# Nanobody substitutions on a helical face of CcmA

The surface covered by the nanobody was a mostly helical face of CcmA, a heme ABC transporter ATP-binding protein from Salinisphaeraceae. It combined a nonpolar patch of tryptophan, leucine, methionine and alanine with several charged side chains. All structures and outcomes here came from model predictions, and none from experiment.

Target sequence: MAWQCSSRRHGQRLRRPACLAGPSFGRAVHRDVLMSSPVMLTAEGLVITRGDRVLLRGFDLSVDPGERVHLKGPNGVGKSTLIKVLCGLRRAEEGRVCWHGTDIRHDPDSYERSLLYIGHENALNPDLSAVENLHSLQAILGCETEGVERALQDAGLKGRMHLPCRKLSAGQRRRAALSRLLSSRHPLWILDEPAAALDAAGRAWLEAMMLAHGEAGGAVLFSAHEPLAEAGCRVVELT

Starting nanobody (VHH): QVQLVESGGGLVQPGRSLRLSCAASGYEFAPILMAWYRQAPGKQRELVASINYYGNTKYADSVKGRFTISRDNGKNTVYLQMNSLKPEDTAVYYCNVLGYNYWGQGTQVTVSS

A model of the two together, with the target as the first chain:
Amino acid sequence: MAWQCSSRRHGQRLRRPACLAGPSFGRAVHRDVLMSSPVMLTAEGLVITRGDRVLLRGFDLSVDPGERVHLKGPNGVGKSTLIKVLCGLRRAEEGRVCWHGTDIRHDPDSYERSLLYIGHENALNPDLSAVENLHSLQAILGCETEGVERALQDAGLKGRMHLPCRKLSAGQRRRAALSRLLSSRHPLWILDEPAAALDAAGRAWLEAMMLAHGEAGGAVLFSAHEPLAEAGCRVVELT
Amino acid sequence: QVQLVESGGGLVQPGRSLRLSCAASGYEFAPILMAWYRQAPGKQRELVASINYYGNTKYADSVKGRFTISRDNGKNTVYLQMNSLKPEDTAVYYCNVLGYNYWGQGTQVTVSS
């Protein structure tokens, strides 16, 4: 929790954010250089609870480059809680989550730079526009706000990105949150129910991004009720 | 309404080059995976090259090293630079957004002495 929200780690240690570059330097066609480190996420012996209830016991997981991993199971089994633990947003009762063999609690800044998390909720202030919401998020993360409007336009929000988010449909709000995938330089994506509120076209759009990310050597860990980019996907059942 | 407009085809001699363009319009959100296909008379349409939004490319074995696909996301335009053209490259060339059944009119490429 504290490591996730600390602006001191971002502000004190990062003189030039990863998304900050000169015009010719940052505009290169070398998108594959965004994957500077191979994906290597592990979960070892996790015990996860909700109140007094044990949701998962002895849970192990590995995520390797190019993989898409589908966390599958009934509602209430602990998928969203597990995702939050894997992101470092919540602590497991036992076990550990490691990035390149190092517990993510030991070096949270390194892991945070490698991870793009999109939760079940869009985390959009309804009184602000999509542009304002994403500019605020990028500022908190220590990233440049350049490219936010292009990503929103490319997510189908041209003409609507300056409206208060309360005036957007559920699908438009979901696409605003998902627009972060278009500019992502993070090798690991962790997505909680990313297709929720999307129509067939939005779903196909999301699937294409997930497949392209894997082709670039990135990895996607996600939850979904129905198959999503399922060809070649590794399914992890939660029981 | 989605529209795809191919251009740049023509009649050329073997060994020469052509550059094809395809402008995409009418999409609600940016195409993630765009591709060039070709269809010779009496043959099935075949994939030539593809490129995703992030710049990663794939090529048919028959064109590797000779053809280069590229895209401009700001214009939703995809290009195919075709070098060292051979008579067997003669076909109608189509661009497409993969995952959707949208096809343009195509552009004819004829390689003949």

Residues are numbered sequentially along each chain, without an antibody numbering scheme. In the starting model, the binder's CDR1 lay across the target's Trp205, with binder Glu28 forming a salt bridge to target Arg175. CDR2 reached from the target's Asp154 and Leu182 to its Glu215. Each variant was built on the best design so far and compared with it.

## 1. F29H/I32P

Once F29H/I32P was in the sequence, predicted affinity was far lower. In the starting CDR1, Phe29 had packed against the target's Ala155, Arg175, Ala201, Gly202 and Trp205, and Ile32 against its Trp205, Ala208 and Met209. The variant could not be placed reliably. Both nonpolar contacts had been altered together, so neither could be blamed alone.

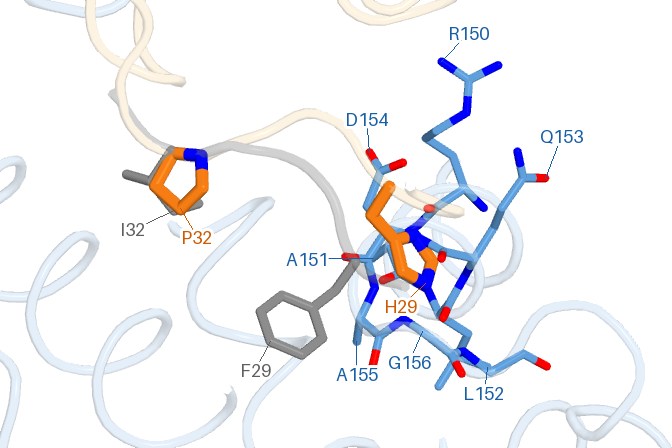
F29H/I32P overlaid on the earlier pose, with old side chains gray, new ones orange and target residues, including Asp154, Ala155 and Gly156, blue. Throughout, dashed lines are the polar contacts of just the one model drawn; the discussion ignores those that don't recur across predictions.

## 2. Y53K/Y100M

Under Y53K/Y100M, modelled binding was much worse. Tyr53 in CDR2 had hydrogen-bonded to the target's Asp154 and rested against both it and Leu182, whereas Tyr100 in CDR3 had no lasting contact. No dependable pose emerged. Lysine could in principle pair with aspartate, but it lacks the ring that had covered the leucine.

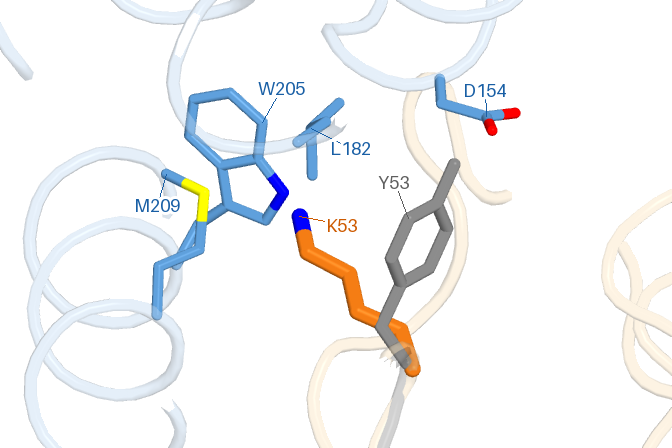
Y53K overlaid on the earlier pose, near target Asp154, Leu182, Trp205 and Met209.

## 3. Y53R/G55P

Computed for Y53R/G55P: much weaker binding, with the binder's placement uncertain. Arginine removed the same tyrosine ring from the target's Asp154 and Leu182. Binder Gly55 had made no steady contact, but proline restricts the backbone and may have distorted CDR2.

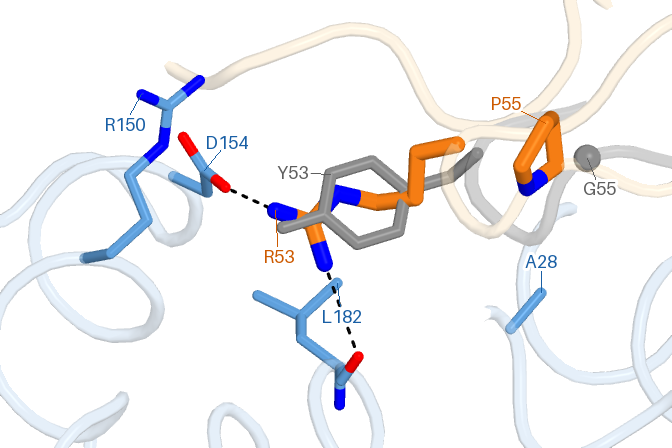
Y53R/G55P with target Arg150, Asp154 and Leu182.

## 4. F29H

F29H was flagged as probably far looser than the best design so far. This substitution alone left the model without a trustworthy pose. Histidine is smaller and more polar than phenylalanine, and presumably suited the largely nonpolar site beside the target's Ala155 and Trp205 less well.

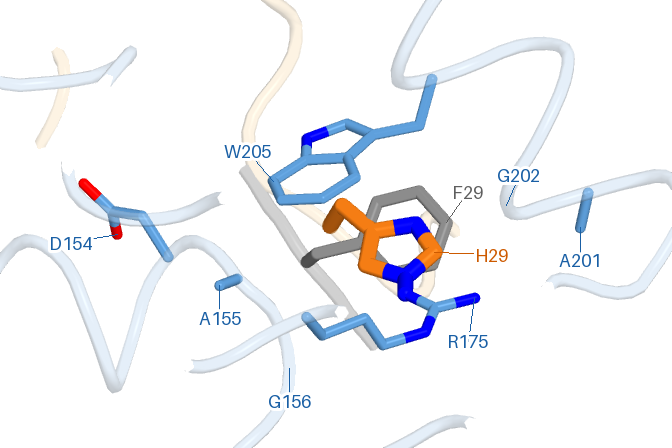
F29H with target Ala155, Arg175, Ala201, Gly202 and Trp205.

## 5. I32L/N56E

With I32L/N56E in place, expected affinity fell sharply, and no pose was well supported. Leucine kept position 32 nonpolar but changed the branching presented to the target's Trp205, Ala208 and Met209. Asn56 in CDR2 had only grazed the target's Asp32, Ala212 and Ala216, and glutamate there may have been repelled by the aspartate.

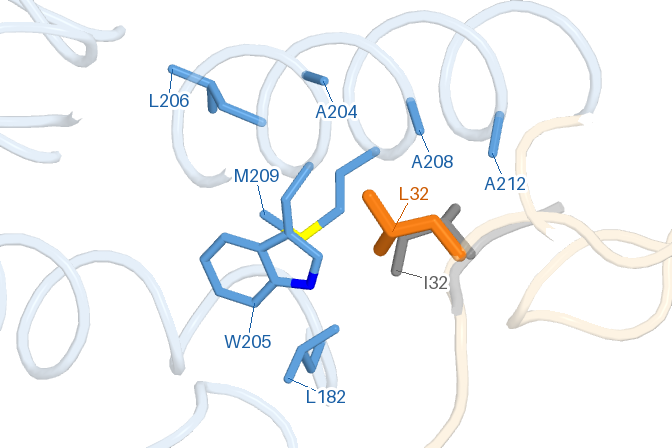
I32L overlaid on the earlier pose, near target Trp205, Ala208 and Met209.

## 6. F29I/N52Y/Y53K

Under F29I/N52Y/Y53K, predicted binding was far worse. The binder lost its aromatic rings at positions 29 and 53, while a bulky tyrosine replaced Asn52, which had sat against the target's Ala212. With both loops changed and no reliable pose, the cause could not be narrowed down.

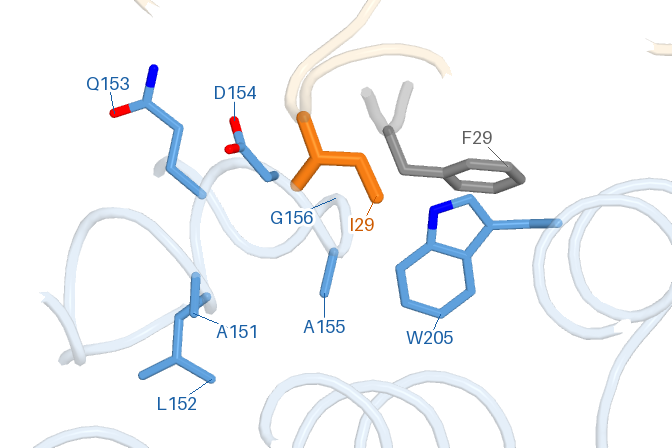
F29I overlaid on the earlier pose, near target Asp154, Ala155, Gly156 and Trp205.

## 7. N52L/Y53R

Computed for N52L/Y53R: greatly weakened binding, again without a settled pose. Leucine put a larger, nonpolar group at the position facing the target's Ala212. This was another poor result with a positive charge replacing binder Tyr53, which suggested that charge was no substitute for the ring, although that change was never made alone.

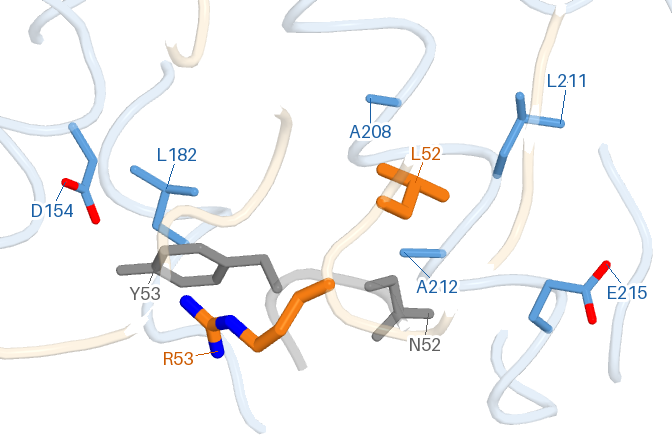
N52L/Y53R with target Asp154, Leu182, Ala212 and Glu215.

## 8. A30L/I32A

A30L/I32A was flagged as likely to bind far more loosely. The backbone of Ala30 in CDR1 had hydrogen-bonded to the target's Asp154 backbone and to Trp205. Leucine may have crowded that close approach, while alanine at 32 offered less surface to the nonpolar patch. The pose was too uncertain to test either idea.

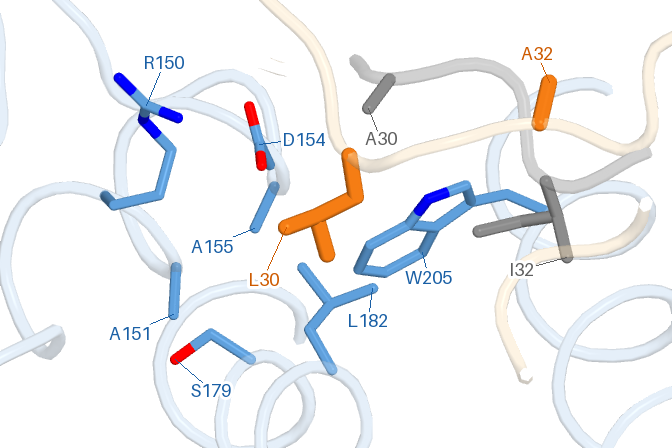
A30L/I32A overlaid on the earlier pose, near target Asp154, Leu182 and Trp205.

## 9. N52S/K58Y

Once N52S/K58Y was introduced, predicted affinity dropped steeply and the binder had no convincing placement. Serine shortened the side chain facing the target's Ala212. Tyrosine could not reproduce the salt bridge from binder Lys58 to target Glu215, a plausible but unisolated cause.

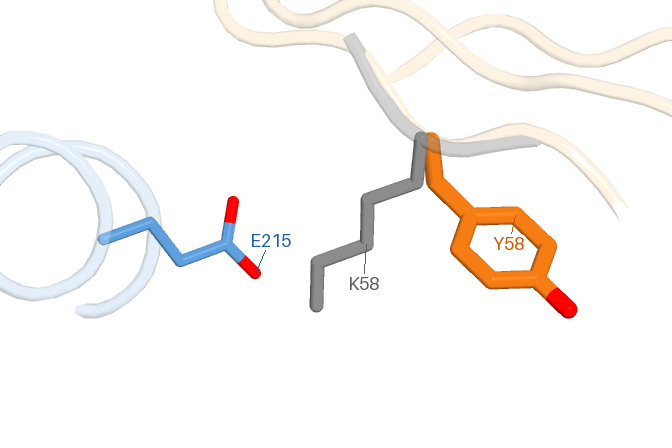
K58Y overlaid on the earlier pose, beside target Glu215.

## 10. I32P

Under I32P, modelled binding was worse, and the pose was unreliable. Proline has less reach than isoleucine and constrains the backbone, so on this background it may have supported CDR1 less well against the target's Trp205, Ala208 and Met209. The starting sequence remained the best design so far.

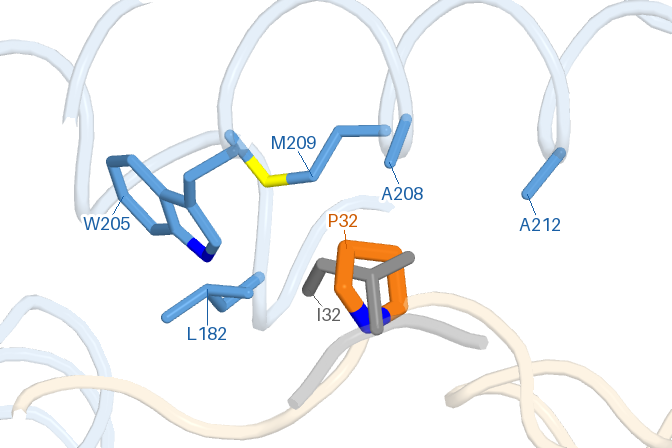
I32P with target Trp205, Ala208 and Met209.

## 11. I32P/Y54W

Computed for I32P/Y54W: tighter binding. Binder Pro32 now kept the contacts isoleucine had made. Tyr54 in CDR2 had packed against the target's Arg31, Leu182 and Ala212 and hydrogen-bonded to the Leu181 backbone. Trp54 lay against His30, Leu182, Trp189, Met209 and Ala212, and bonded to the Leu182 backbone.

Since I32P alone had been unfavorable, the gain pointed to tryptophan, whose larger ring apparently covered more nonpolar surface while still donating a hydrogen bond. Both substitutions were carried forward.

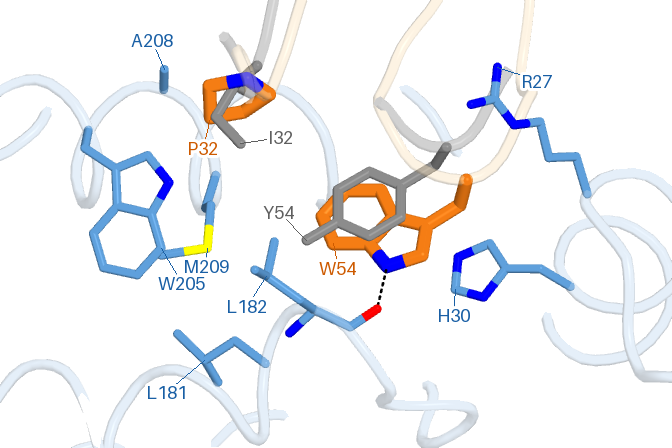
I32P/Y54W with target His30, Leu181, Leu182, Trp205 and Met209.

## 12. N52T/G99A

N52T/G99A was flagged as probably tighter than the best design so far. Binder Thr52 kept the contact with the target's Ala212. In CDR3, Gly99 had merely brushed target Ala204, whereas Ala99 packed against Ala208. Binder Trp54 also reached target Arg185, and Lys58 engaged Glu215 through both a salt bridge and a hydrogen bond to its backbone. Small side chains may have fitted well against these helical alanines, but their contributions were not separated. Both were kept.

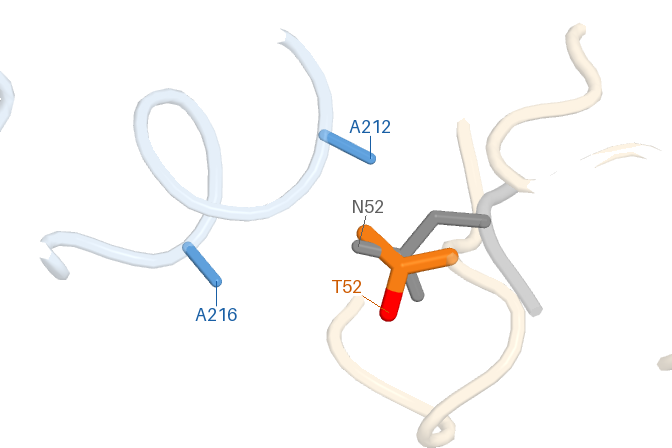
N52T with target Ala212 and Ala216.

## 13. L98K

With L98K in the sequence, predicted affinity was higher. Leu98 in CDR3 had packed against the target's Leu211, while Lys98 only skimmed Glu215. Attraction to that glutamate may have helped, but no salt bridge appeared and the contacts did not explain the gain. Lys98 was carried forward.

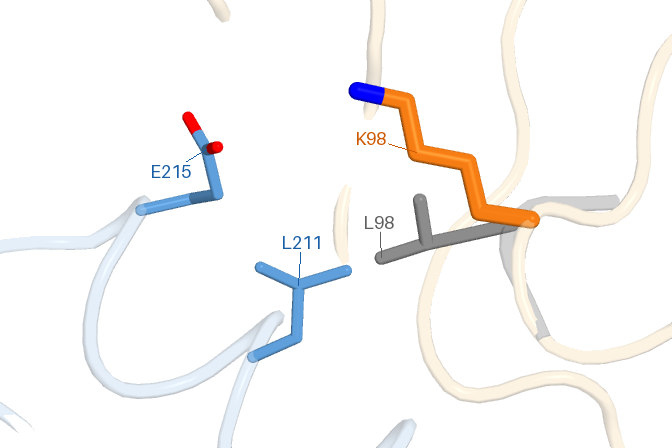
L98K with target Leu211 and Glu215.

## 14. T52V/Y53M

Under T52V/Y53M, computed binding was much worse. Binder Val52 still touched the target's Ala212, and Met53 still packed against Asp154 and Leu182, but the hydrogen bond to Asp154 was gone. Neighboring Trp54 lost its bond to the target's Leu181 backbone and its contact with Arg185, though Phe29 picked up target Gly156. Each substitution removed a hydroxyl, suggesting that nonpolar packing alone was not enough here. The pair was dropped.

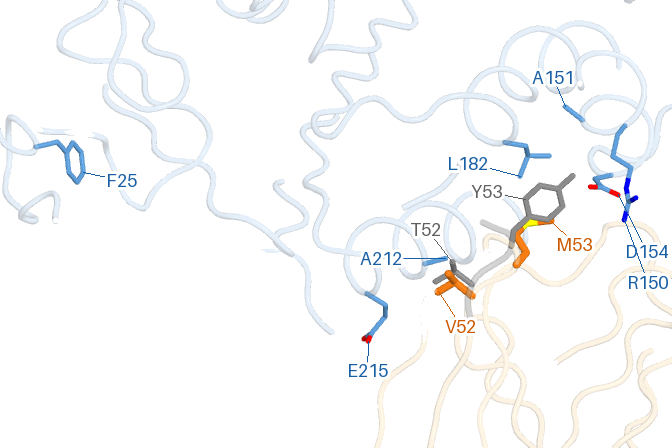
T52V/Y53M with target Asp154, Leu182, Ala212 and Glu215.

## 15. P31I/W54Y/K98E

Computed for P31I/W54Y/K98E: far weaker binding. Binder position 31 made no steady contact before or after. Tyr54 kept the target's Leu182 side chain and Leu181 backbone, but gave up Arg185, Trp189, Ala212 and the Leu182 backbone bond. Glu98 no longer approached target Glu215, as might be expected of like charges, and binder Phe29 again gained Gly156. The smaller ring and the reversed charge could both have contributed, and the variant was set aside.

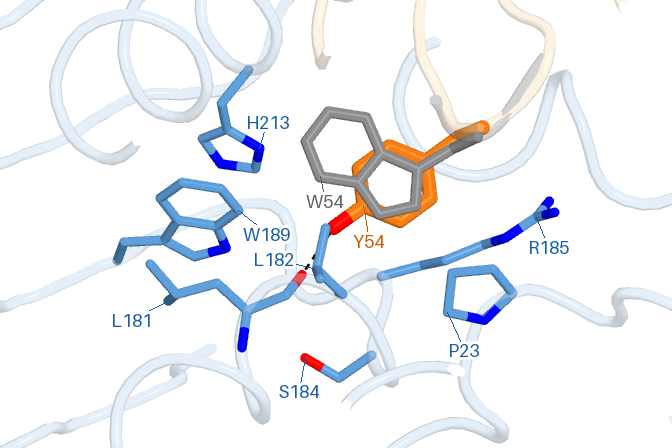
W54Y with target Leu181, Leu182, Arg185 and Trp189.

## 16. F29H

F29H was flagged as probably looser than the best design so far. On this background a pose held: binder His29 kept the target's Ala155, Arg175 and Trp205 but lost Ala201 and Gly202, and Trp54 slipped off target Leu182. As in variant 4, a polar ring seemed a poor match for this site, so Phe29 stayed.

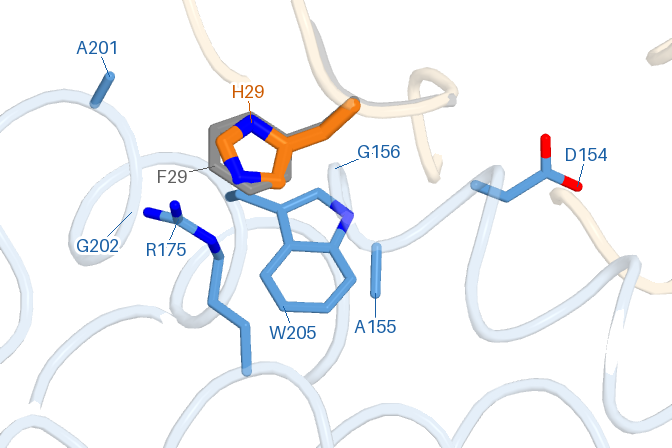
F29H with target Ala155, Arg175, Ala201, Gly202 and Trp205.

## 17. F29M/P32I/L33M

Once F29M/P32I/L33M was in the sequence, predicted affinity rose. Binder Met29 retained all of phenylalanine's partners except Gly202, so an aromatic ring was evidently not essential. Ile32 covered the same target residues as proline, and position 33, also in CDR1, shifted from the target's Leu211 to Ala212. Binder Trp54 gained Met209 but lost Arg185, while Lys58 and Ala99 lost their packing against Glu215 and Ala208, respectively. Flexible methionines may have eased the fit, but no single substitution could be credited. All three were kept.

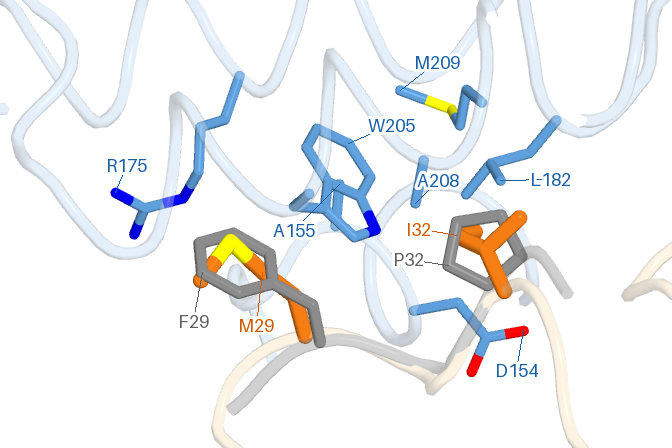
F29M/P32I with target Ala155, Arg175, Trp205, Ala208 and Met209.

## The best design and what the target favors

Variant 17 was the best overall, with a confidently modelled interface and far better predicted binding than the start. It carried F29M/L33M/N52T/Y54W/L98K/G99A, with isoleucine restored at 32.

Final nanobody: QVQLVESGGGLVQPGRSLRLSCAASGYEMAPIMMAWYRQAPGKQRELVASITYWGNTKYADSVKGRFTISRDNGKNTVYLQMNSLKPEDTAVYYCNVKAYNYWGQGTQVTVSS

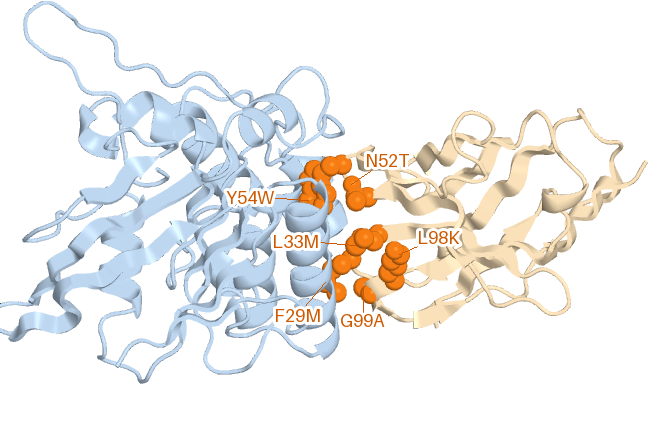
The final complex, with the target pale blue, the binder pale orange and side chains that differ from the start as orange spheres.

The predictions favored nonpolar CDR1 side chains around the target's Trp205: methionine or phenylalanine at 29, and isoleucine at 32, where proline was tolerated alongside Trp54. Binder Ala30 held the backbone close to target Asp154. In CDR2, they favored tryptophan at 54 against the target's Leu182, Trp189 and Met209, tyrosine at 53 to pair packing with a hydrogen bond to Asp154, and threonine at 52 beside Ala212. Salt bridges from binder Glu28 to target Arg175 and from Lys58 to Glu215 flanked this core, and lysine was preferred to leucine at 98.

The clearest thing to avoid was histidine at binder position 29. Replacing Tyr53 or Lys58, enlarging Ala30, shrinking Trp54 and placing glutamate at 56 or 98 were also disfavored, though only in combination with other substitutions.